# Editing a nanobody against a Kordiimonas DUF6491 family protein

The target was a DUF6491 family protein from Kordiimonas, possibly a single domain of it.

Target sequence: MMKALGTALVSCALVATAAAASDKGRDPEKVTKELAKYEQTGETKACIKVSRIRNTKVLDDYTIIFNGRNKTSYLVNLENRCHGLGFEESIAYTVRAGSLCRSDIFSVINRGGGFIRSTCGFASFEVMKKLPKDQQKNQPAQSE

Starting nanobody (VHH), numbered sequentially along the chain: EVQLVESGGGLVQAGGSLRLSCVASGITFRNGALAWYRQPPGNERDWVATILRSIQMYADSVKGRFTVSRDNAKNTLYLQMNSLEPEDTATYYCWDLDNDIWGQGTLVTVSS

Here is the predicted structure of the unmutated complex.
């Protein structure tokens, strides 16, 4: 003799509303603080010579700075999100005739295992010069 | 005393335009970064746009519709907002990143 007492367990699917930044992969504060150190020259290059690059800073999924000699740096603003770039901060690329050019492919390298996370294309290189420290910020006005 | 005061908010229909202003006192806008943020009702403050000398950066959700600019002679930061949508409804704040000073905000309401 079967009597079914059904206890209905209502499973509420928890919709995790992530308090996500509205622009995934962007870090506007980090980018702004770093860019404040430089002045744009207005010059844009399709290619730069790799021998002029001293180091590379990755700021977020869209923004790379190549620091060069003589206080010259090159800003790359990617057109599309490069997934993992800001987290891994590690890239690899093939150099052609000593140059790195717009639209050349680079790989985002996992910092733990060294495998490729994603592949992305460079944008143009915006030439910057490092500013003297006293010119990098807004400053409060003072009476004289 | 450094102060930032936003103005230009109001009620507008979707597809409309508004221009926000942020006037500074006690500081001279020269080389440093200035930004617009917005806080939708019941939500966290979100980045909208930054201007740093000649560099203009935009959140993806506003790119192509909003334009940030500055007039250093007037110590004023602007945000031109075009093609407004209900999702743009928020209190808009200007921010001096270097001095970590916020304005009081100006409310923008976009109705359908």

All structures and effects described here are predictions from a structural model, and none was verified by experiment.

## Round 1: G26A+L97S

In the binder's CDR1, G26 only brushed target P140 and A141, while L97 in CDR3 lay against T32 and K33 on a target helix. With both replaced, the modelled interface deteriorated, so the starting design remained the parent sequence.

A26 made no lasting contact, and S97 just grazed T32. Binder A33 and T50 picked up contacts with T32, but binder R53 lost hydrogen bonds to the backbone of target L35 and A36. Serine may have been too short to cover the helix, although G26A could share the blame.

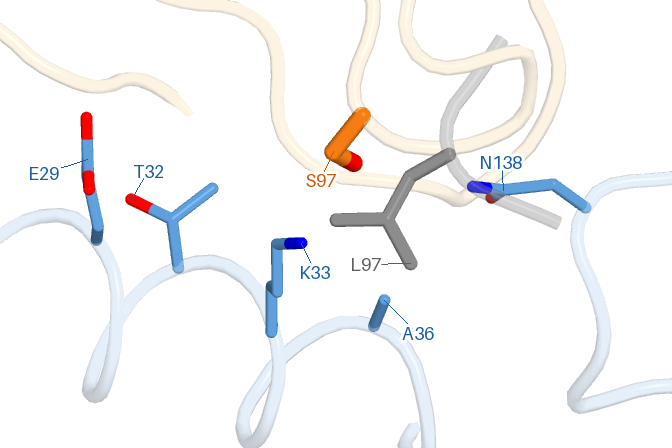
L97S near target T32 and K33, with the old side chain in gray, the new one in orange and target residues in blue. The close-ups each come from a single predicted structure, whose polar contacts are dashed; a bond that most other predictions lack is treated as absent in the text.

## Round 2: G26L+M57I

Binder G26, at the fringe of target P140 and A141, was changed together with M57, a CDR2 residue in light contact with target V31, T32 and L35. The variant was expected to be a weaker binder and was dropped.

L26 formed a backbone-to-backbone hydrogen bond with target A141, while I57 kept only a faint contact with V31. The shorter, branched isoleucine perhaps reached the helix less easily, or the loop may have missed glycine's flexibility.

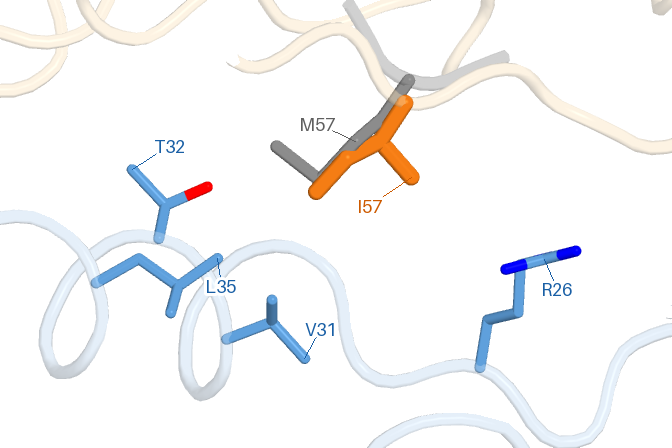
M57I with target R26, V31, T32 and L35.

## Round 3: R53G

R53, in the binder's CDR2, hydrogen-bonded to the backbone of target L35, A36 and Y38 and rested against A36 and L131. Replacing it with glycine was predicted to be damaging, and arginine stayed.

G53 was left skimming target Q40. Arginine can donate hydrogen bonds to exposed carbonyls such as those at the end of a helix, and losing this grip probably outweighed the new contacts that binder D96 and N99 made with target N138.

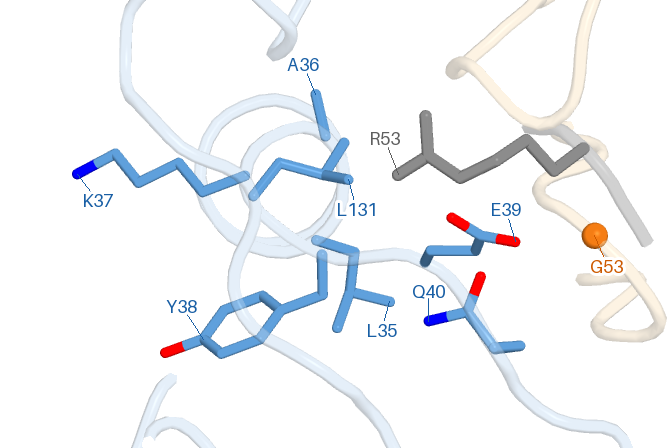
R53G beside target L35, A36, Y38, Q40 and L131.

## Round 4: N31T+W95K

Binder N31 in CDR1 hydrogen-bonded to the backbone of target Q135, and W95 in CDR3 leaned on target E29. The pair of edits was predicted to be tolerated, with no clear gain, so the parent sequence stood.

T31 preserved the bond to Q135. K95 formed a salt bridge with E29, which also accepted a hydrogen bond from binder Y37, but binder L97 lost touch with target K33. The polar gains may simply have offset the lost packing.

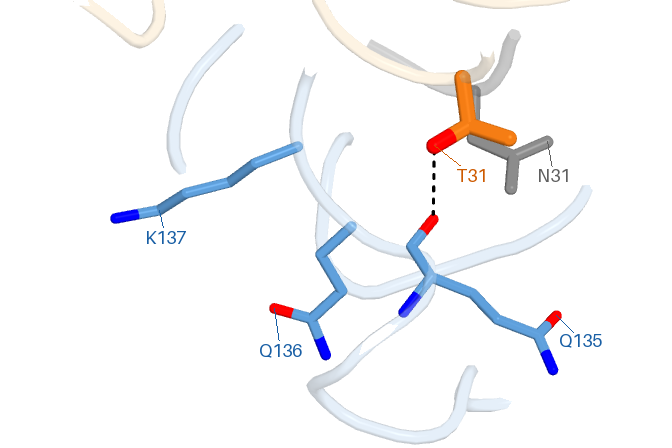
N31T next to target Q135, Q136 and K137.

## Round 5: I55F

I55, in the binder's CDR2, sat against target L35 and Q40. Phenylalanine here was predicted to stabilize the complex, and this variant became the parent sequence.

F55 kept those partners and reached further, to target E39, L75 and M128. Next door, binder S54 gained a hydrogen bond to Q40. Target L35, L75 and M128 offer a hydrophobic patch between helix and strands, which the broad ring probably covered more fully than isoleucine could.

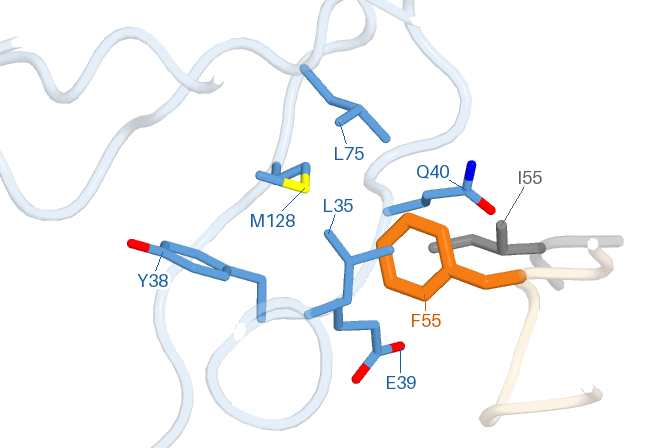
I55F among target L35, E39, Q40, L75 and M128.

## Round 6: S54V+F55L

Binder S54 hydrogen-bonded to target Q40, and F55 spanned target L35, E39, Q40, L75 and M128. Exchanging them for aliphatic residues was predicted to destabilize the complex, and neither edit was kept.

Both V54 and L55 contacted Q40 alone, and binder R53 lost its bonds to the backbone of target L35, A36 and Y38. Valine has no hydroxyl and leucine has less reach than phenylalanine, so either could have unsettled the loop.

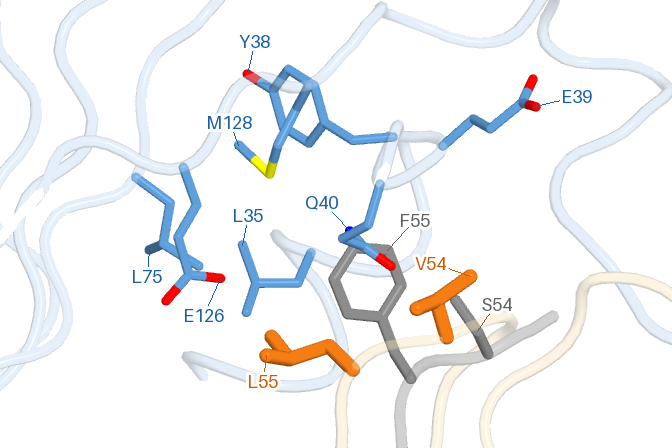
S54V+F55L with target L35, Q40, L75 and M128.

## Round 7: M57F

In the current parent sequence, M57 of CDR2 rested on target V31. The modelled interface was about as good with phenylalanine, so methionine was retained.

F57 lay against target L35 instead. Trading one hydrophobic partner on the helix for another apparently brought no net benefit.

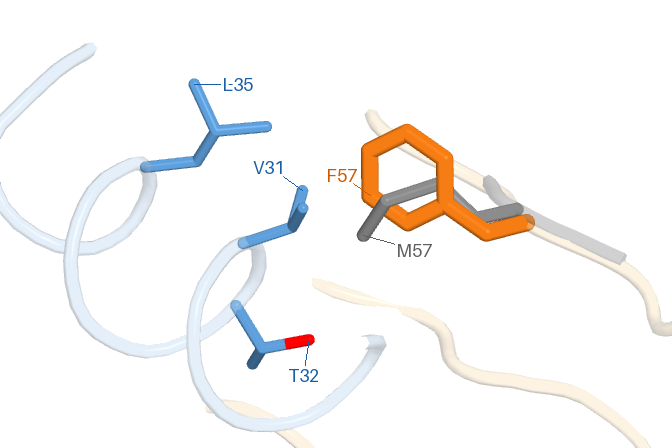
M57F alongside target V31, T32 and L35.

## Round 8: T28L+L97Q

Binder T28 in CDR1 shared a backbone-to-backbone hydrogen bond with target Q139, and L97 covered target T32 and K33. The modelled interface improved, and both edits entered the parent sequence.

L28 settled against target A141, Q97 hydrogen-bonded to target T32, and binder L52 gained contact with T32 as well. Glutamine combines reach with a polar tip, which may suit this threonine better than either leucine or the short serine of round 1. Neither edit was tried alone, so the credit could not be divided.

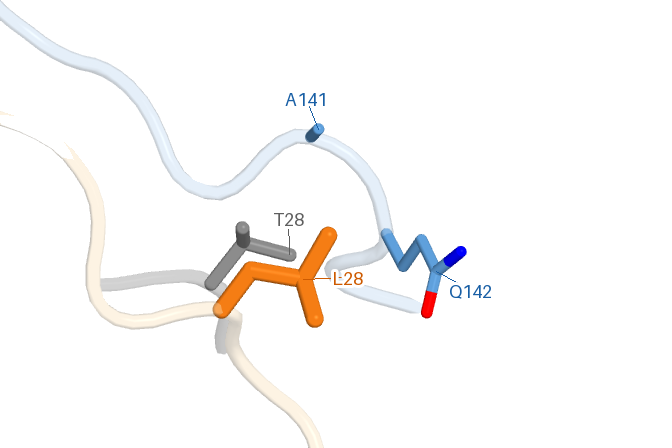
T28L near target A141 and Q142, with the old binder superimposed on the new pose.

## Round 9: R30T

R30, in the binder's CDR1, was by now in only marginal contact with target N138. Threonine was predicted to be neutral and was not adopted.

The pose shifted, bringing T30 against target Q139, while binder F29 and N31 formed hydrogen bonds to the backbone of target A141 and Q139, respectively. These added contacts did not explain the flat outcome.

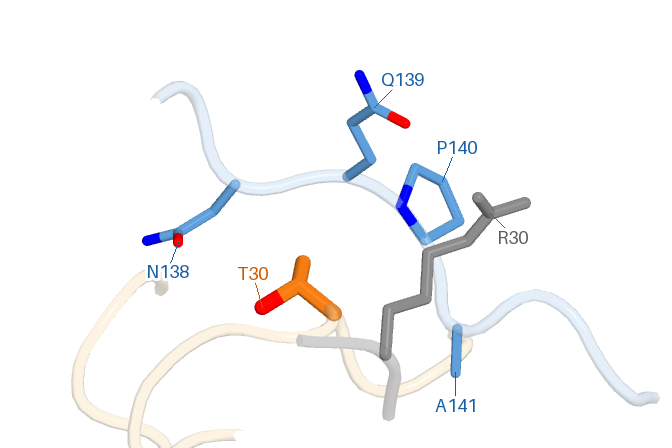
R30T with target N138, Q139, P140 and A141, the old binder overlaid on the new pose.

## Round 10: Q56I+D100K

Neither Q56 in the binder's CDR2 nor D100 in CDR3 had a consistent target contact. The double variant was expected to be a stronger binder and took over as the parent sequence.

I56 still made no regular contact, but K100 formed a salt bridge with target E29, despite lying near the like-charged target K33. The pose moved too: binder I27 met target A141 and binder F29 met target N138 and Q139, while binder T50 left target T32 and binder R53 let go of target A36. Swapping a negative charge for a positive one near E29 was a plausible source of the gain, though Q56I and the shift could also have contributed.

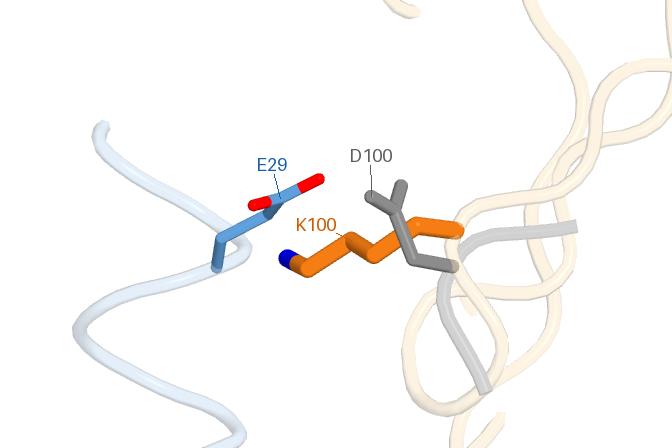
D100K and target E29.

## Round 11: F29K

F29, in the binder's CDR1, now lay along target N138, Q139 and P140. Lysine left the predicted stability of the complex essentially unchanged, and the parent sequence kept phenylalanine.

K29 made only glancing contacts with target N138, P140 and A141. Binder I27 lost A141, and binder R53 lost its bond to the backbone of target L35. Since these losses cost so little, packing against the target's C-terminal loop probably mattered little.

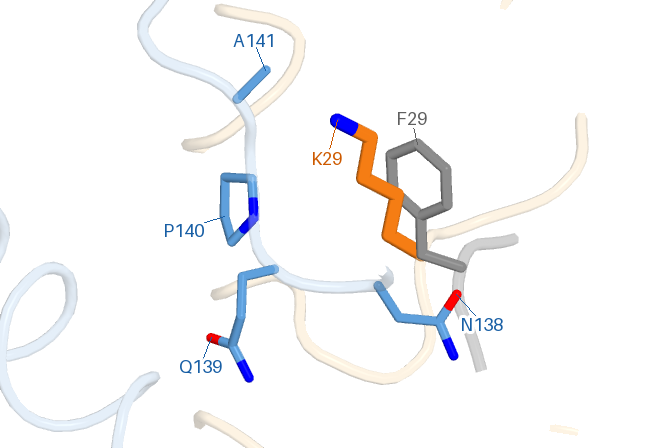
F29K beside target N138, Q139, P140 and A141.

## Round 12: A33L+L52T

Binder A33 in CDR1 touched target T32, and L52 in CDR2 lay across T32, L35 and A36. This combination was predicted to be severely damaging and was discarded.

The variant could not be placed reliably on the target, so its contacts could not be read. Leucine at 33 may have crowded the helix, threonine at 52 may have removed important hydrophobic cover, or both.

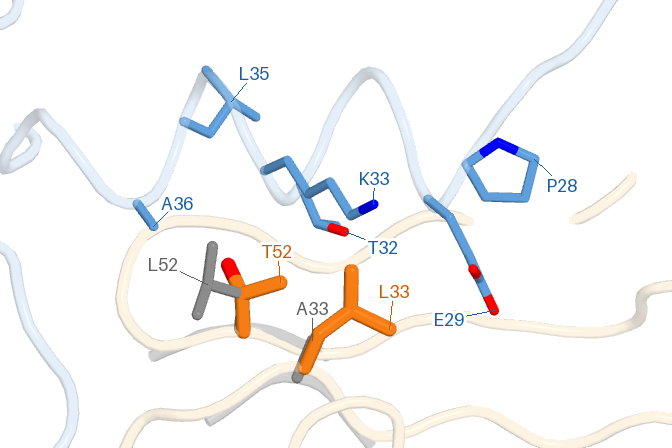
A33L+L52T facing target T32, L35 and A36, with the variant superimposed on the earlier design's pose.

## Round 13: G32Q

G32, in the binder's CDR1, made only slight contact with target N138. Glutamine was predicted to be tolerated but no better, and it was not carried forward.

Q32 and binder N31 each gained a backbone hydrogen bond to N138, and binder W47 gained one to target S22, while binder I27 lost target A141. The new bond at position 32 used the main chain, so the larger side chain probably added little.

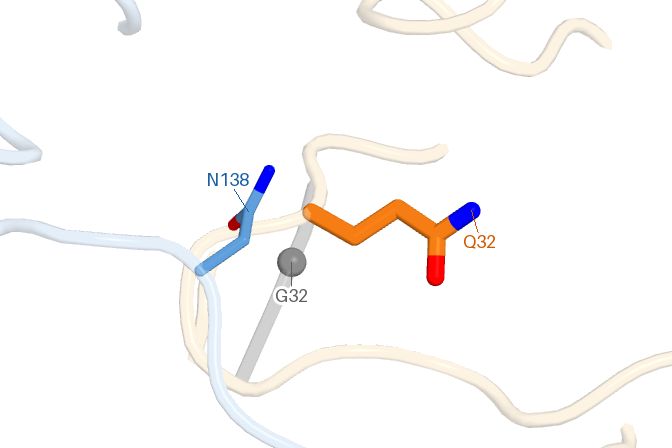
G32Q and target N138.

## Round 14: F29Q+Y58W

Binder F29 lined target N138, Q139 and P140, and Y58 in CDR2 just reached target R26. The modelled interface neither improved nor deteriorated appreciably, leaving the parent sequence in place.

Q29 retained a faint contact with N138, binder I27 again lost target A141, and W58 came no closer to engaging R26 than tyrosine had. As in round 11, the ring at position 29 appeared dispensable.

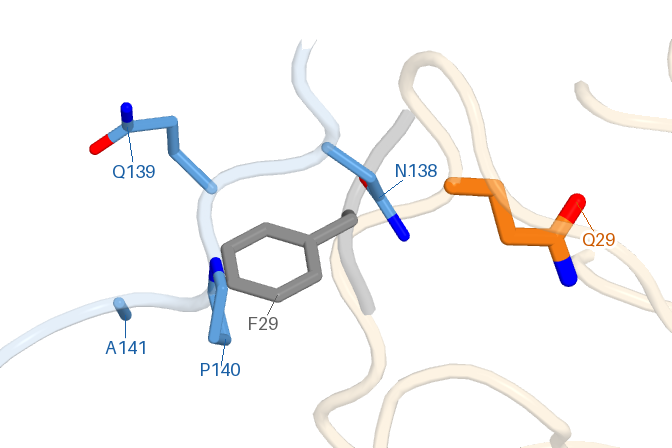
F29Q next to target N138, Q139, P140 and A141.

## Round 15: F55N

Binder F55 nestled against target L35, Q40, L75 and M128 and made a backbone hydrogen bond to Q40. With asparagine there, the design was expected to be a weaker binder, so F55 stayed.

N55 still touched L35 and hydrogen-bonded to Q40, but it no longer reached L75 or M128. The pose shifted, rearranging CDR1's contacts with the target's C-terminal loop. Like isoleucine and leucine, asparagine missed the far side of the hydrophobic patch, which was the likely cost.

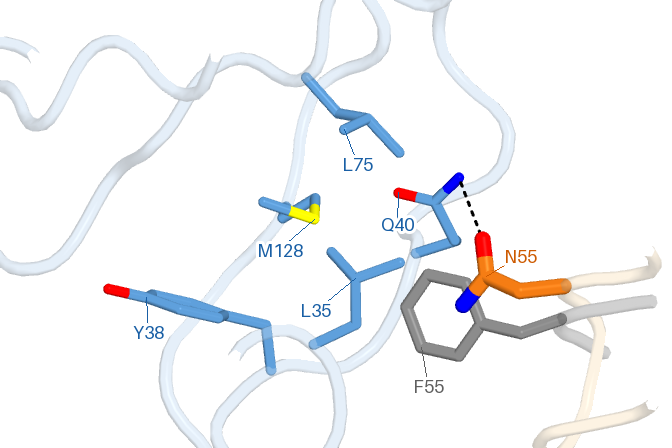
F55N among target L35, Y38, Q40, L75 and M128.

## What the predictions favored

The best design came from round 10 and carried T28L+I55F+Q56I+L97Q+D100K. Its interface was modelled with confidence, and it was expected to be a much stronger binder than the starting nanobody.

Final sequence: EVQLVESGGGLVQAGGSLRLSCVASGILFRNGALAWYRQPPGNERDWVATILRSFIMYADSVKGRFTVSRDNAKNTLYLQMNSLEPEDTATYYCWDQDNKIWGQGTLVTVSS

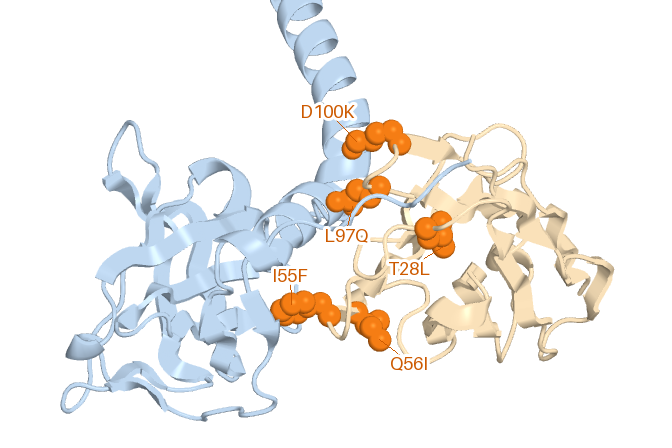
The whole final complex, with the target in pale blue, the binder in pale orange and the side chains that differ from the start as orange spheres.

The predictions favored a binder anchored by CDR2, and single edits gave the clearest support at two positions. Position 55 did best with an aromatic ring covering target L35, L75 and M128, and position 53 with arginine bonding to the target backbone at L35 and Y38. Around them, the favored design kept a hydroxyl at 54 for target Q40, leucine at 52 and a small alanine at 33 against the helix, though these were only changed in pairs. Position 57 accepted either methionine or phenylalanine.

In CDR3, the predictions leaned toward a long polar side chain at 97 for target T32 and a positive charge at 100 for target E29, each on the evidence of a paired edit. Binder positions 29 to 32, facing the target's C-terminal loop, tolerated the edits tried without clear gain.

The changes to avoid, as modelled, were removing the arginine at 53, shrinking the ring at 55 and, above all, combining a bulkier residue at 33 with a smaller, polar one at 52. Both variants that replaced binder G26 also fared worse, although that edit was never isolated.